The target is a DUF2255 family protein from Microbacteriaceae.

Target sequence: MTTWSQSQLTTLHDVQEIRITPADESSPGRLIWVLETGGRVFVRSWKGPDKAWYRDTLACGGAHVSGQDIEIEADVTAVRSTDADDAVDAEFLRKYGDPYAIEMTQSPARETTLELLPLDSRL

Starting binder: MEITEKQREVLEAIVEEARKDKGFRGFLTVSIARFAEEQGIDMTPEQVLEQIMGEPSEEFYEFLLKYIKRYLDDDFTLDEFLDLVQ

The two are predicted to dock like this:
Amino acid sequence: MTTWSQSQLTTLHDVQEIRITPADESSPGRLIWVLETGGRVFVRSWKGPDKAWYRDTLACGGAHVSGQDIEIEADVTAVRSTDADDAVDAEFLRKYGDPYAIEMTQSPARETTLELLPLDSRL
Amino acid sequence: MEITEKQREVLEAIVEEARKDKGFRGFLTVSIARFAEEQGIDMTPEQVLEQIMGEPSEEFYEFLLKYIKRYLDDDFTLDEFLDLVQ
């Protein structure tokens, strides 16, 4: 079972944005917001599911995540459960502020939740 | 430090785009405010938004340029920045 380290969780909880690049490099990296909540790491596409980075990362199932203090490879899966989406909504509003993040909690962004899982499959 | 005329035109276009697009405005506002915090500069999200929606100071444009140059070269275009963040 692959899990985030505590150091990775702290970094992802606190960092303002990351650059996400499809693992197969099918499209250029993009600056996006990232969340950590409950030991899980999530992203959304605020303009919806038609953005190249979103489609390409989901299609290849993986992403390179880079930022100020982070350089990691992750598996990418789509998540659609009410519990997860509600937790992600709450964390967007907490981390980035209601007036600035409210659109991330609404359609089309709410329907785009991806979970990032650290890529360590040796076991 | 020095904003070229070309860079200034692009920075002004970025601000104009943020005035038109609420989602982009939110992202830019928070990103600039967080970058200011990292640099030890006292600039809240509300103050950033006031610059974007009002008459941005020369100091604001210089800071916006510094933020963008973390990711793009000196001769960046509006489309390059919008593609990066949208």

Every structure here, and every verdict on whether binding rises, falls or holds, is computed rather than measured.

Round 1 swaps the binder's glutamate 46 to glutamine, tyrosine 71 to phenylalanine and aspartate 83 to serine. On the target, the glutamate grazes Tyr100, the tyrosine hydrogen-bonds to Glu17 and packs against Leu31, and the aspartate's backbone bonds to Arg30. Before ordering this variant, should we expect better or worse binding?

Result: Far worse, by prediction, so the start remains the running best. No reliable bound arrangement emerges. Losing the hydroxyl that bonds to Glu17 is a plausible cause, though not an isolated one.

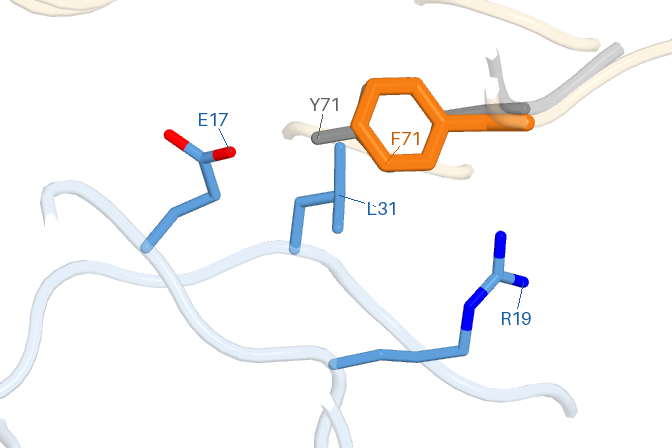
Tyrosine 71 to phenylalanine near target Glu17 and Leu31, with the old side chain gray, the new orange and the target blue. Throughout, dashed lines are the polar contacts of just the one model drawn; the discussion ignores those that don't recur across predictions.

Round 2 swaps serine 31 to isoleucine, glutamate 38 to aspartate and leucine 84 to proline. The serine bonds to target Glu17, the glutamate brushes Gln68, and the leucine packs against Leu31 while pairing backbones with it. Does predicted binding go up?

Result: No, it drops. The new residues at most graze the target, and the binder's tail loses its hold on target Leu31, Trp46 and Lys51. Proline has no backbone NH to donate, which may undo the pairing.

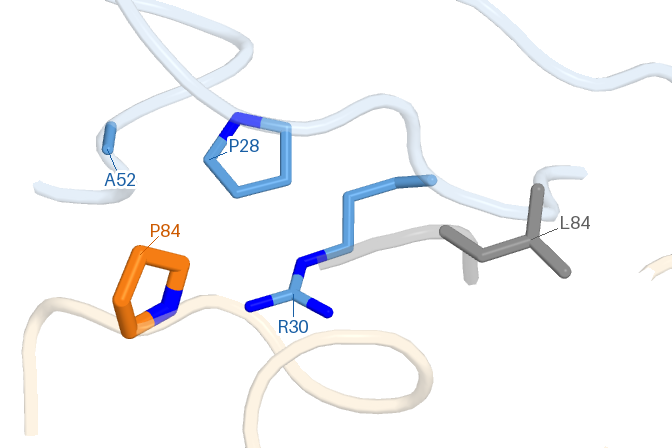
Leucine 84 to proline near target Arg30 and Ala52, with the old binder overlaid on the new pose.

In round 3, suppose we swap aspartate 83 to glutamate and leucine 84 to phenylalanine, where the old residues make backbone bonds to target Arg30 and Leu31. Is that an upgrade?

Result: More of a wash, as modelled, and neither swap is kept. The glutamate forms a salt bridge with target Lys51 and the ring reaches Arg19, but binder Gln86 loses its bond to Lys51, perhaps offsetting the gains.

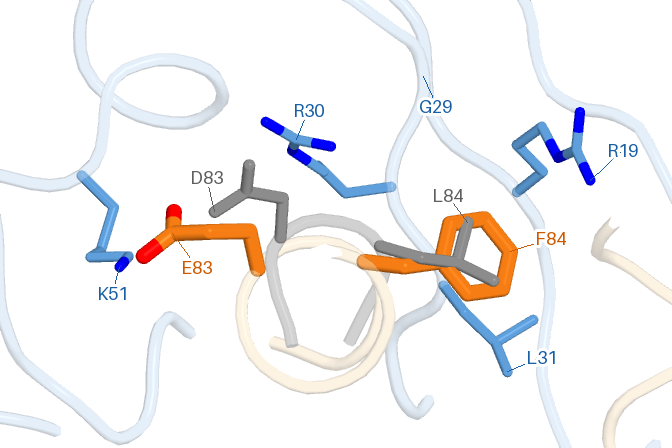
Aspartate 83 to glutamate and leucine 84 to phenylalanine near target Arg19, Leu31 and Lys51.

Round 4 swaps phenylalanine 24 to leucine, phenylalanine 60 to leucine and leucine 84 to phenylalanine. The first packs against target Trp46, the second has no lasting contact, and the third sits on Leu31. Should this variant bind worse than the running best?

Result: No, it should bind better, and becomes the running best. Binder Leu24 only skims Trp46 and Leu60 stays clear, while Phe84 covers target Arg19, Arg30 and Leu31 with the backbone pairing intact. That broader packing may help, but the same ring brought no net gain in round 3.

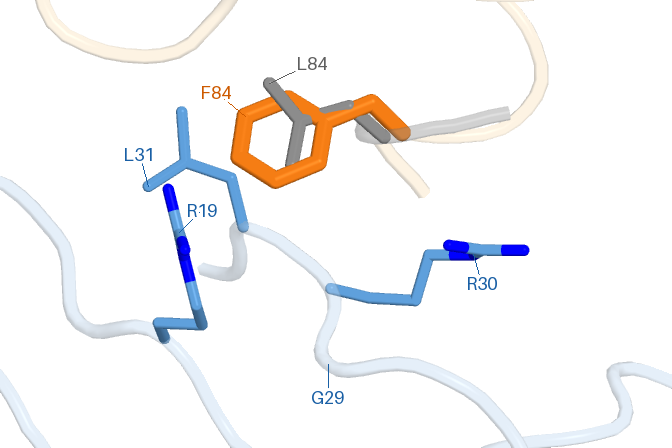
Leucine 84 to phenylalanine near target Arg19, Arg30 and Leu31.

Round 5 swaps phenylalanine 27 to tyrosine, glutamate 46 to leucine and tyrosine 71 to tryptophan. The phenylalanine lies against target Leu31, Trp33 and Trp46, the glutamate grazes Tyr100, and the tyrosine holds Glu17 and Leu31. Is predicted binding better or worse?

Result: Far worse, and the swaps are dropped. With no trustworthy pose, the cause is uncertain, though binder Tyr71's hydroxyl is again missing.

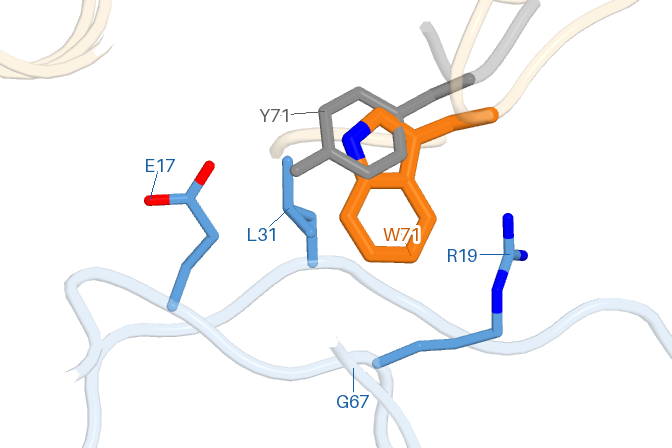
Tyrosine 71 to tryptophan near target Glu17, Arg19 and Leu31.

Round 6 swaps tyrosine 67 to phenylalanine and valine 85 to isoleucine. The tyrosine bonds to and packs against target Glu17, and the valine touches Leu31. Does this raise binding?

Result: Yes, computed binding rises, and both swaps carry forward. Binder Phe67 packs against target Glu17 and Leu31, while Ile85 spans Leu31 and Trp46. Extra nonpolar contact seems to outweigh the lost hydrogen bond.

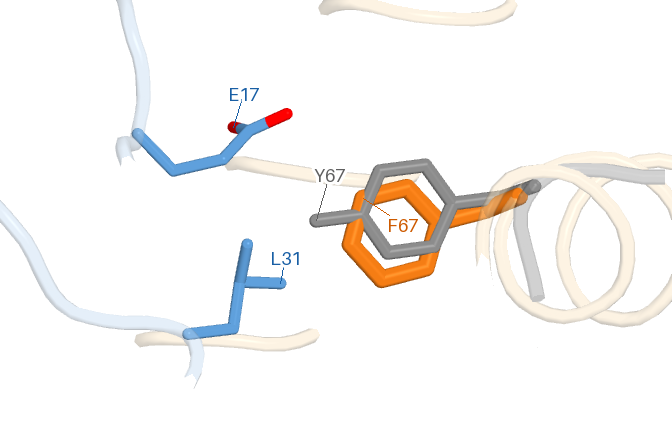
Tyrosine 67 to phenylalanine near target Glu17 and Leu31.

For round 7, suppose we swap lysine 22 to arginine, threonine 29 to valine and proline 45 to lysine. The lysine rests on target Glu103, and the other two on Tyr100. Would that be an upgrade?

Result: Yes, a predicted upgrade, and the new running best. The arginine forms a salt bridge with Glu103, the valine stays on Tyr100, and the new lysine lies along that ring while bonding to the backbone of target Tyr96. The added polar links may explain the gain.

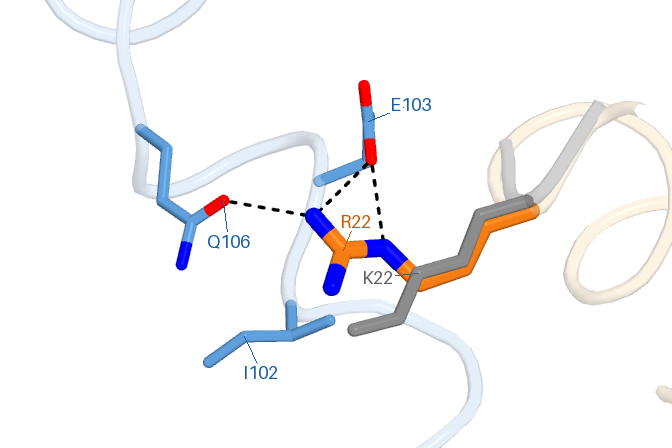
Lysine 22 to arginine near target Glu103.

Round 8 swaps phenylalanine 27 to tyrosine and lysine 45 to methionine. The phenylalanine packs against target Trp33, and the lysine holds Tyr96 and Tyr100. Should we expect weaker binding?

Result: Yes, far weaker in the model, so neither stays. Packing on Trp33 and Tyr100 survives, but methionine cannot supply the bond to Tyr96. The added hydroxyl may also suit its nonpolar surroundings poorly.

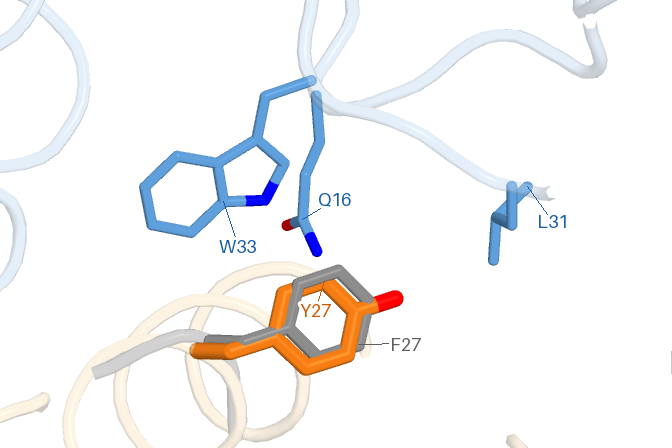
Phenylalanine 27 to tyrosine near target Gln16, Leu31 and Trp33.

Round 9 swaps glycine 23 to alanine and valine 30 to phenylalanine. The glycine skims target Trp46 and Glu103, while the valine nestles among Gln16, Trp33, Tyr96 and Tyr100. Would this variant bind better or worse?

Result: Predicted binding falls sharply, and both are discarded. The alanine meets Trp46, but the phenylalanine loses Trp33, and binder Lys45 lets go of both target tyrosines. The ring is probably too large for this spot.

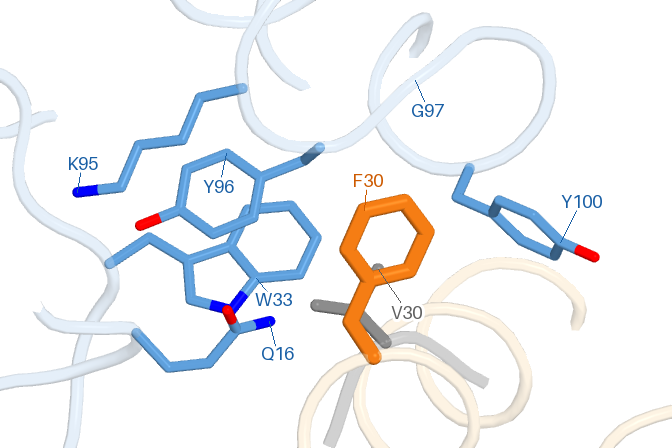
Valine 30 to phenylalanine near target Gln16, Trp33, Tyr96 and Tyr100.

Round 10 swaps aspartate 21 to leucine and phenylalanine 67 to methionine. The aspartate forms a salt bridge with target Lys47, and the ring covers Glu17 and Leu31. Does binding improve?

Result: No, it is predicted to weaken, so the running best stands. Neither new residue keeps a steady contact, and binder Arg22 loses its bridge to target Glu103. Lost charge pairing and lost packing could both contribute.

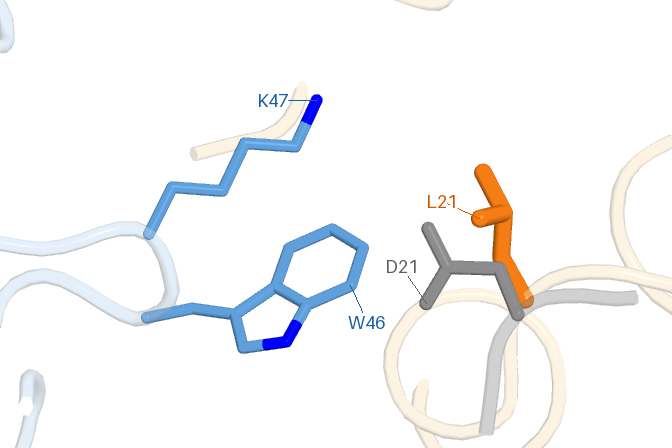
Aspartate 21 to leucine near target Trp46 and Lys47.

Suppose round 11 swaps tyrosine 71 to valine and glutamine 86 to aspartate. The tyrosine holds target Glu17 and Leu31. The glutamine packs against Arg30, Lys51 and Trp53 and pairs backbones with Leu31 and Trp46. Is this an upgrade?

Result: No, a large computed downgrade, and it is set aside. The aspartate gains hydrogen bonds to target Ser45, Lys47 and Trp53, but the valine falls out of contact. The new bonds apparently cannot make up for the tyrosine.

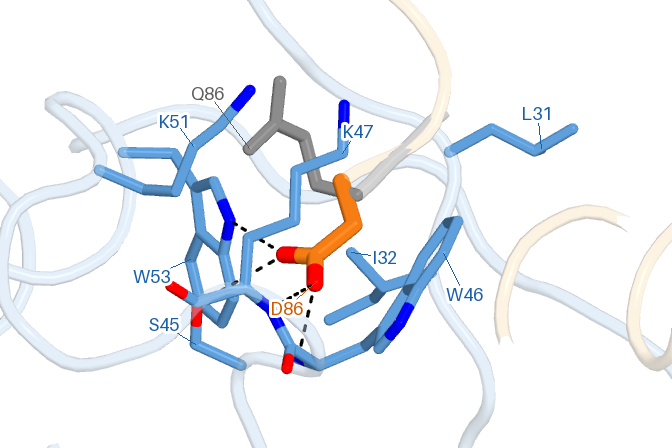
Glutamine 86 to aspartate near target Ser45, Trp46, Lys47 and Trp53.

Round 12 swaps arginine 22 to threonine, valine 30 to isoleucine and arginine 34 to lysine. The first bridges to target Glu103, the valine sits among Trp33, Tyr96 and Tyr100, and the last rests on Gln16. Should binding be worse?

Result: Yes, far worse by prediction, and nothing is kept. The isoleucine and lysine retain their predecessors' partners, but the threonine hardly reaches Glu103 and binder Lys45 slips off Tyr100. The lost bridge or crowding by isoleucine may be responsible.

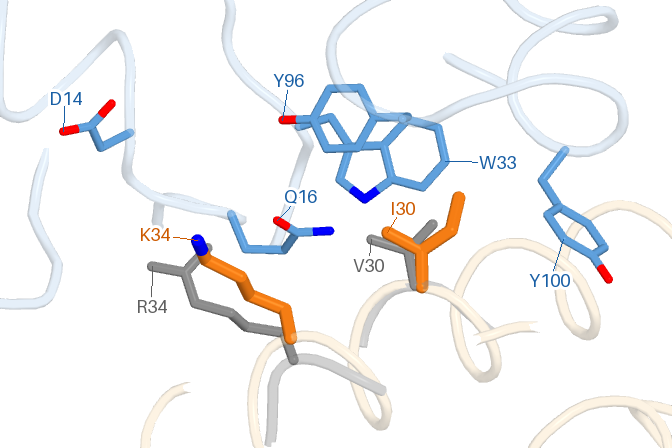
Valine 30 to isoleucine and arginine 34 to lysine near target Gln16, Trp33, Tyr96 and Tyr100.

Round 13 swaps glycine 26 to isoleucine, valine 30 to arginine and phenylalanine 84 to isoleucine. The glycine grazes target Trp33 and Tyr100, the valine packs against both, and the ring covers Arg19, Arg30 and Leu31. Is binding expected to rise or fall?

Result: It is expected to fall steeply, so all three are dropped. No convincing complex forms. Bulk and charge pressed against the target's aromatic rings are likely culprits.

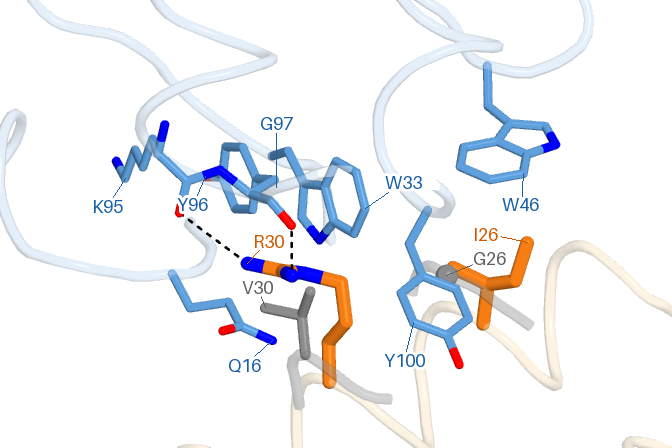
Glycine 26 to isoleucine and valine 30 to arginine near target Trp33, Tyr96 and Tyr100.

Round 14 swaps phenylalanine 35 to valine and leucine 78 to alanine, where neither old residue steadily touches the target. Does binding go up?

Result: Yes, in the prediction it does, giving a new running best. Both positions remain out of contact, although binder Tyr71 regains packing against target Glu17. The contacts do little to explain the gain.

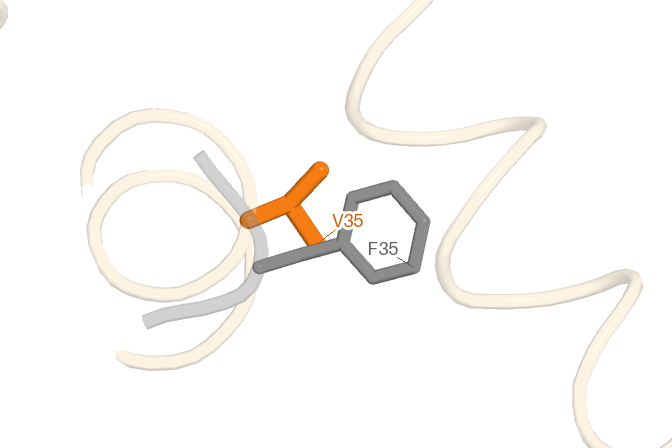
Phenylalanine 35 to valine, with no target residue near enough to draw.

In round 15, suppose we swap glutamate 9 to lysine, glycine 26 to asparagine and isoleucine 85 to valine. The glutamate has no stable partner, the glycine skims target Trp33 and Tyr100, and the isoleucine touches Leu31. Would that be an upgrade?

Result: No, a modelled downgrade, and it goes no further. The lysine stays clear, the valine keeps Leu31, and the asparagine bonds to Tyr100's backbone. Yet binder Leu24 and Gln86 lose contacts with target Trp46, suggesting that a side chain at 26 shifts the fit.

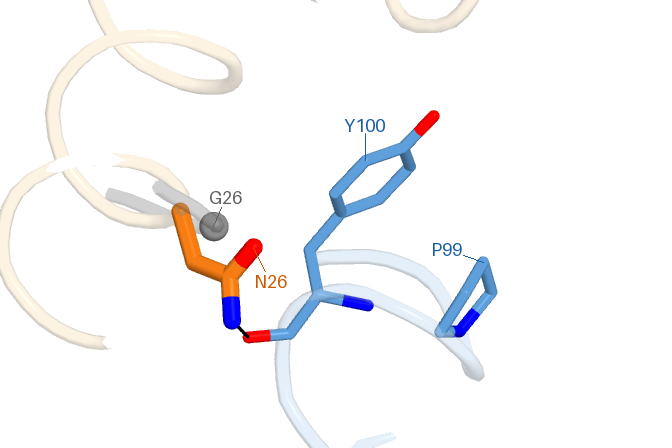
Glycine 26 to asparagine near target Pro99 and Tyr100.

Round 16 swaps glycine 26 to valine and tyrosine 71 to lysine. The glycine lies just off target Trp33 and Tyr100, and the tyrosine holds Glu17 and Leu31. Should this bind worse than the running best?

Result: Yes, it is predicted to bind far worse and is not kept. The lysine forms a salt bridge with Glu17 and the valine meets Trp33, Trp46 and Tyr100, but binder Leu24 leaves Trp46 and Val30 leaves Tyr96. The new valine may act as a wedge, and lysine may be a poor substitute for a rigid ring.

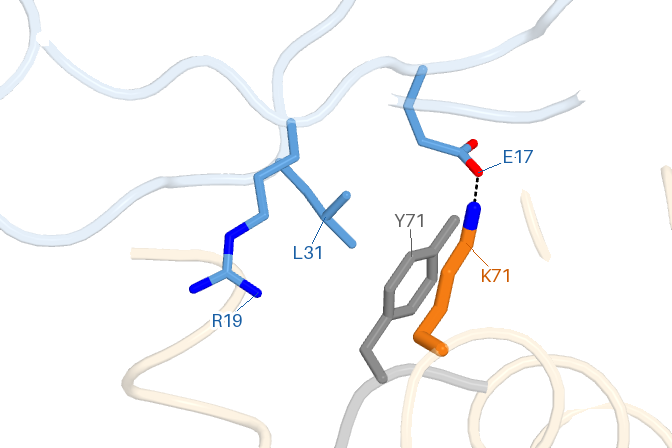
Tyrosine 71 to lysine near target Glu17, Arg19 and Leu31.

Round 17 swaps leucine 24 to valine, aspartate 83 to asparagine and glutamine 86 to glycine. The leucine packs against target Trp46, the aspartate brushes Arg30, and the glutamine touches Arg30 and Trp53 while pairing backbones with Leu31 and Trp46. Is binding better or worse?

Result: Neither, it computes as about the same, and the running best stands. The valine only grazes Trp46, the asparagine's backbone bonds to Arg30, and the glycine keeps just the Leu31 pairing. Binder Phe27 and Ile85 pick up Trp46, perhaps compensating.

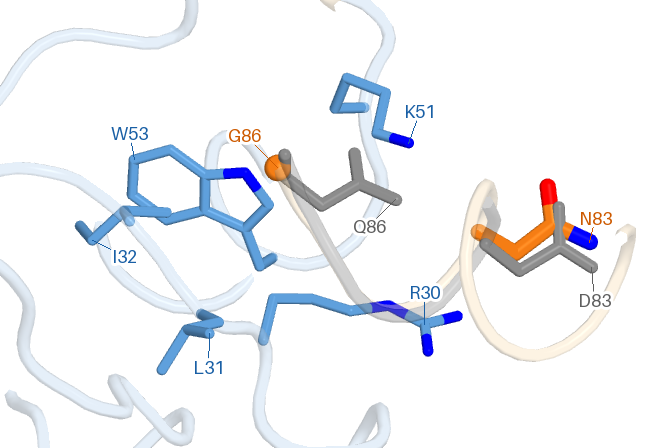
Aspartate 83 to asparagine and glutamine 86 to glycine near target Arg30, Leu31 and Trp53.

The best design overall comes from round 14 and combines the swaps of rounds 4, 6, 7 and 14. It is predicted to bind far better than the start, with a confidently modelled interface.

Final binder: MEITEKQREVLEAIVEEARKDRGLRGFLVVSIARVAEEQGIDMTKEQVLEQIMGEPSEELYEFLLKFIKRYLDDDFTADEFLDFIQ

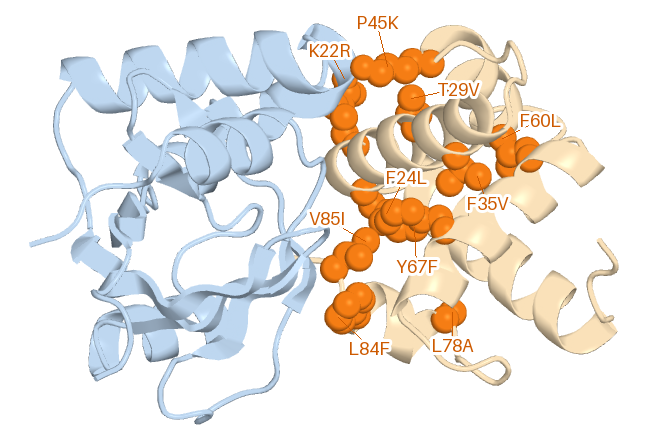
The final complex, with the target pale blue, the binder pale orange and side chains that differ from the start as orange spheres.

Because swaps always came in groups, the lessons for single positions are inferences. Against the target's aromatic patch of Trp33, Tyr96 and Tyr100, the predictions favor phenylalanine at binder position 27, compact valines at 29 and 30, and glycine at 26. Around target Glu17 and Leu31, they favor Tyr71 with both ring and hydroxyl, supported by Phe67, Phe84, Ile85 and a tail whose backbone pairs with Leu31. At the edges, they favor binder Asp21 facing target Lys47, Arg22 facing Glu103, and Lys45 reaching the backbone of Tyr96.

Binder positions 24, 83 and 86 appear more forgiving. The predictions argue against extra bulk at 26 or 30, a hydroxyl at 27, proline at 84 and replacing Tyr71, even when the variant gains contacts elsewhere.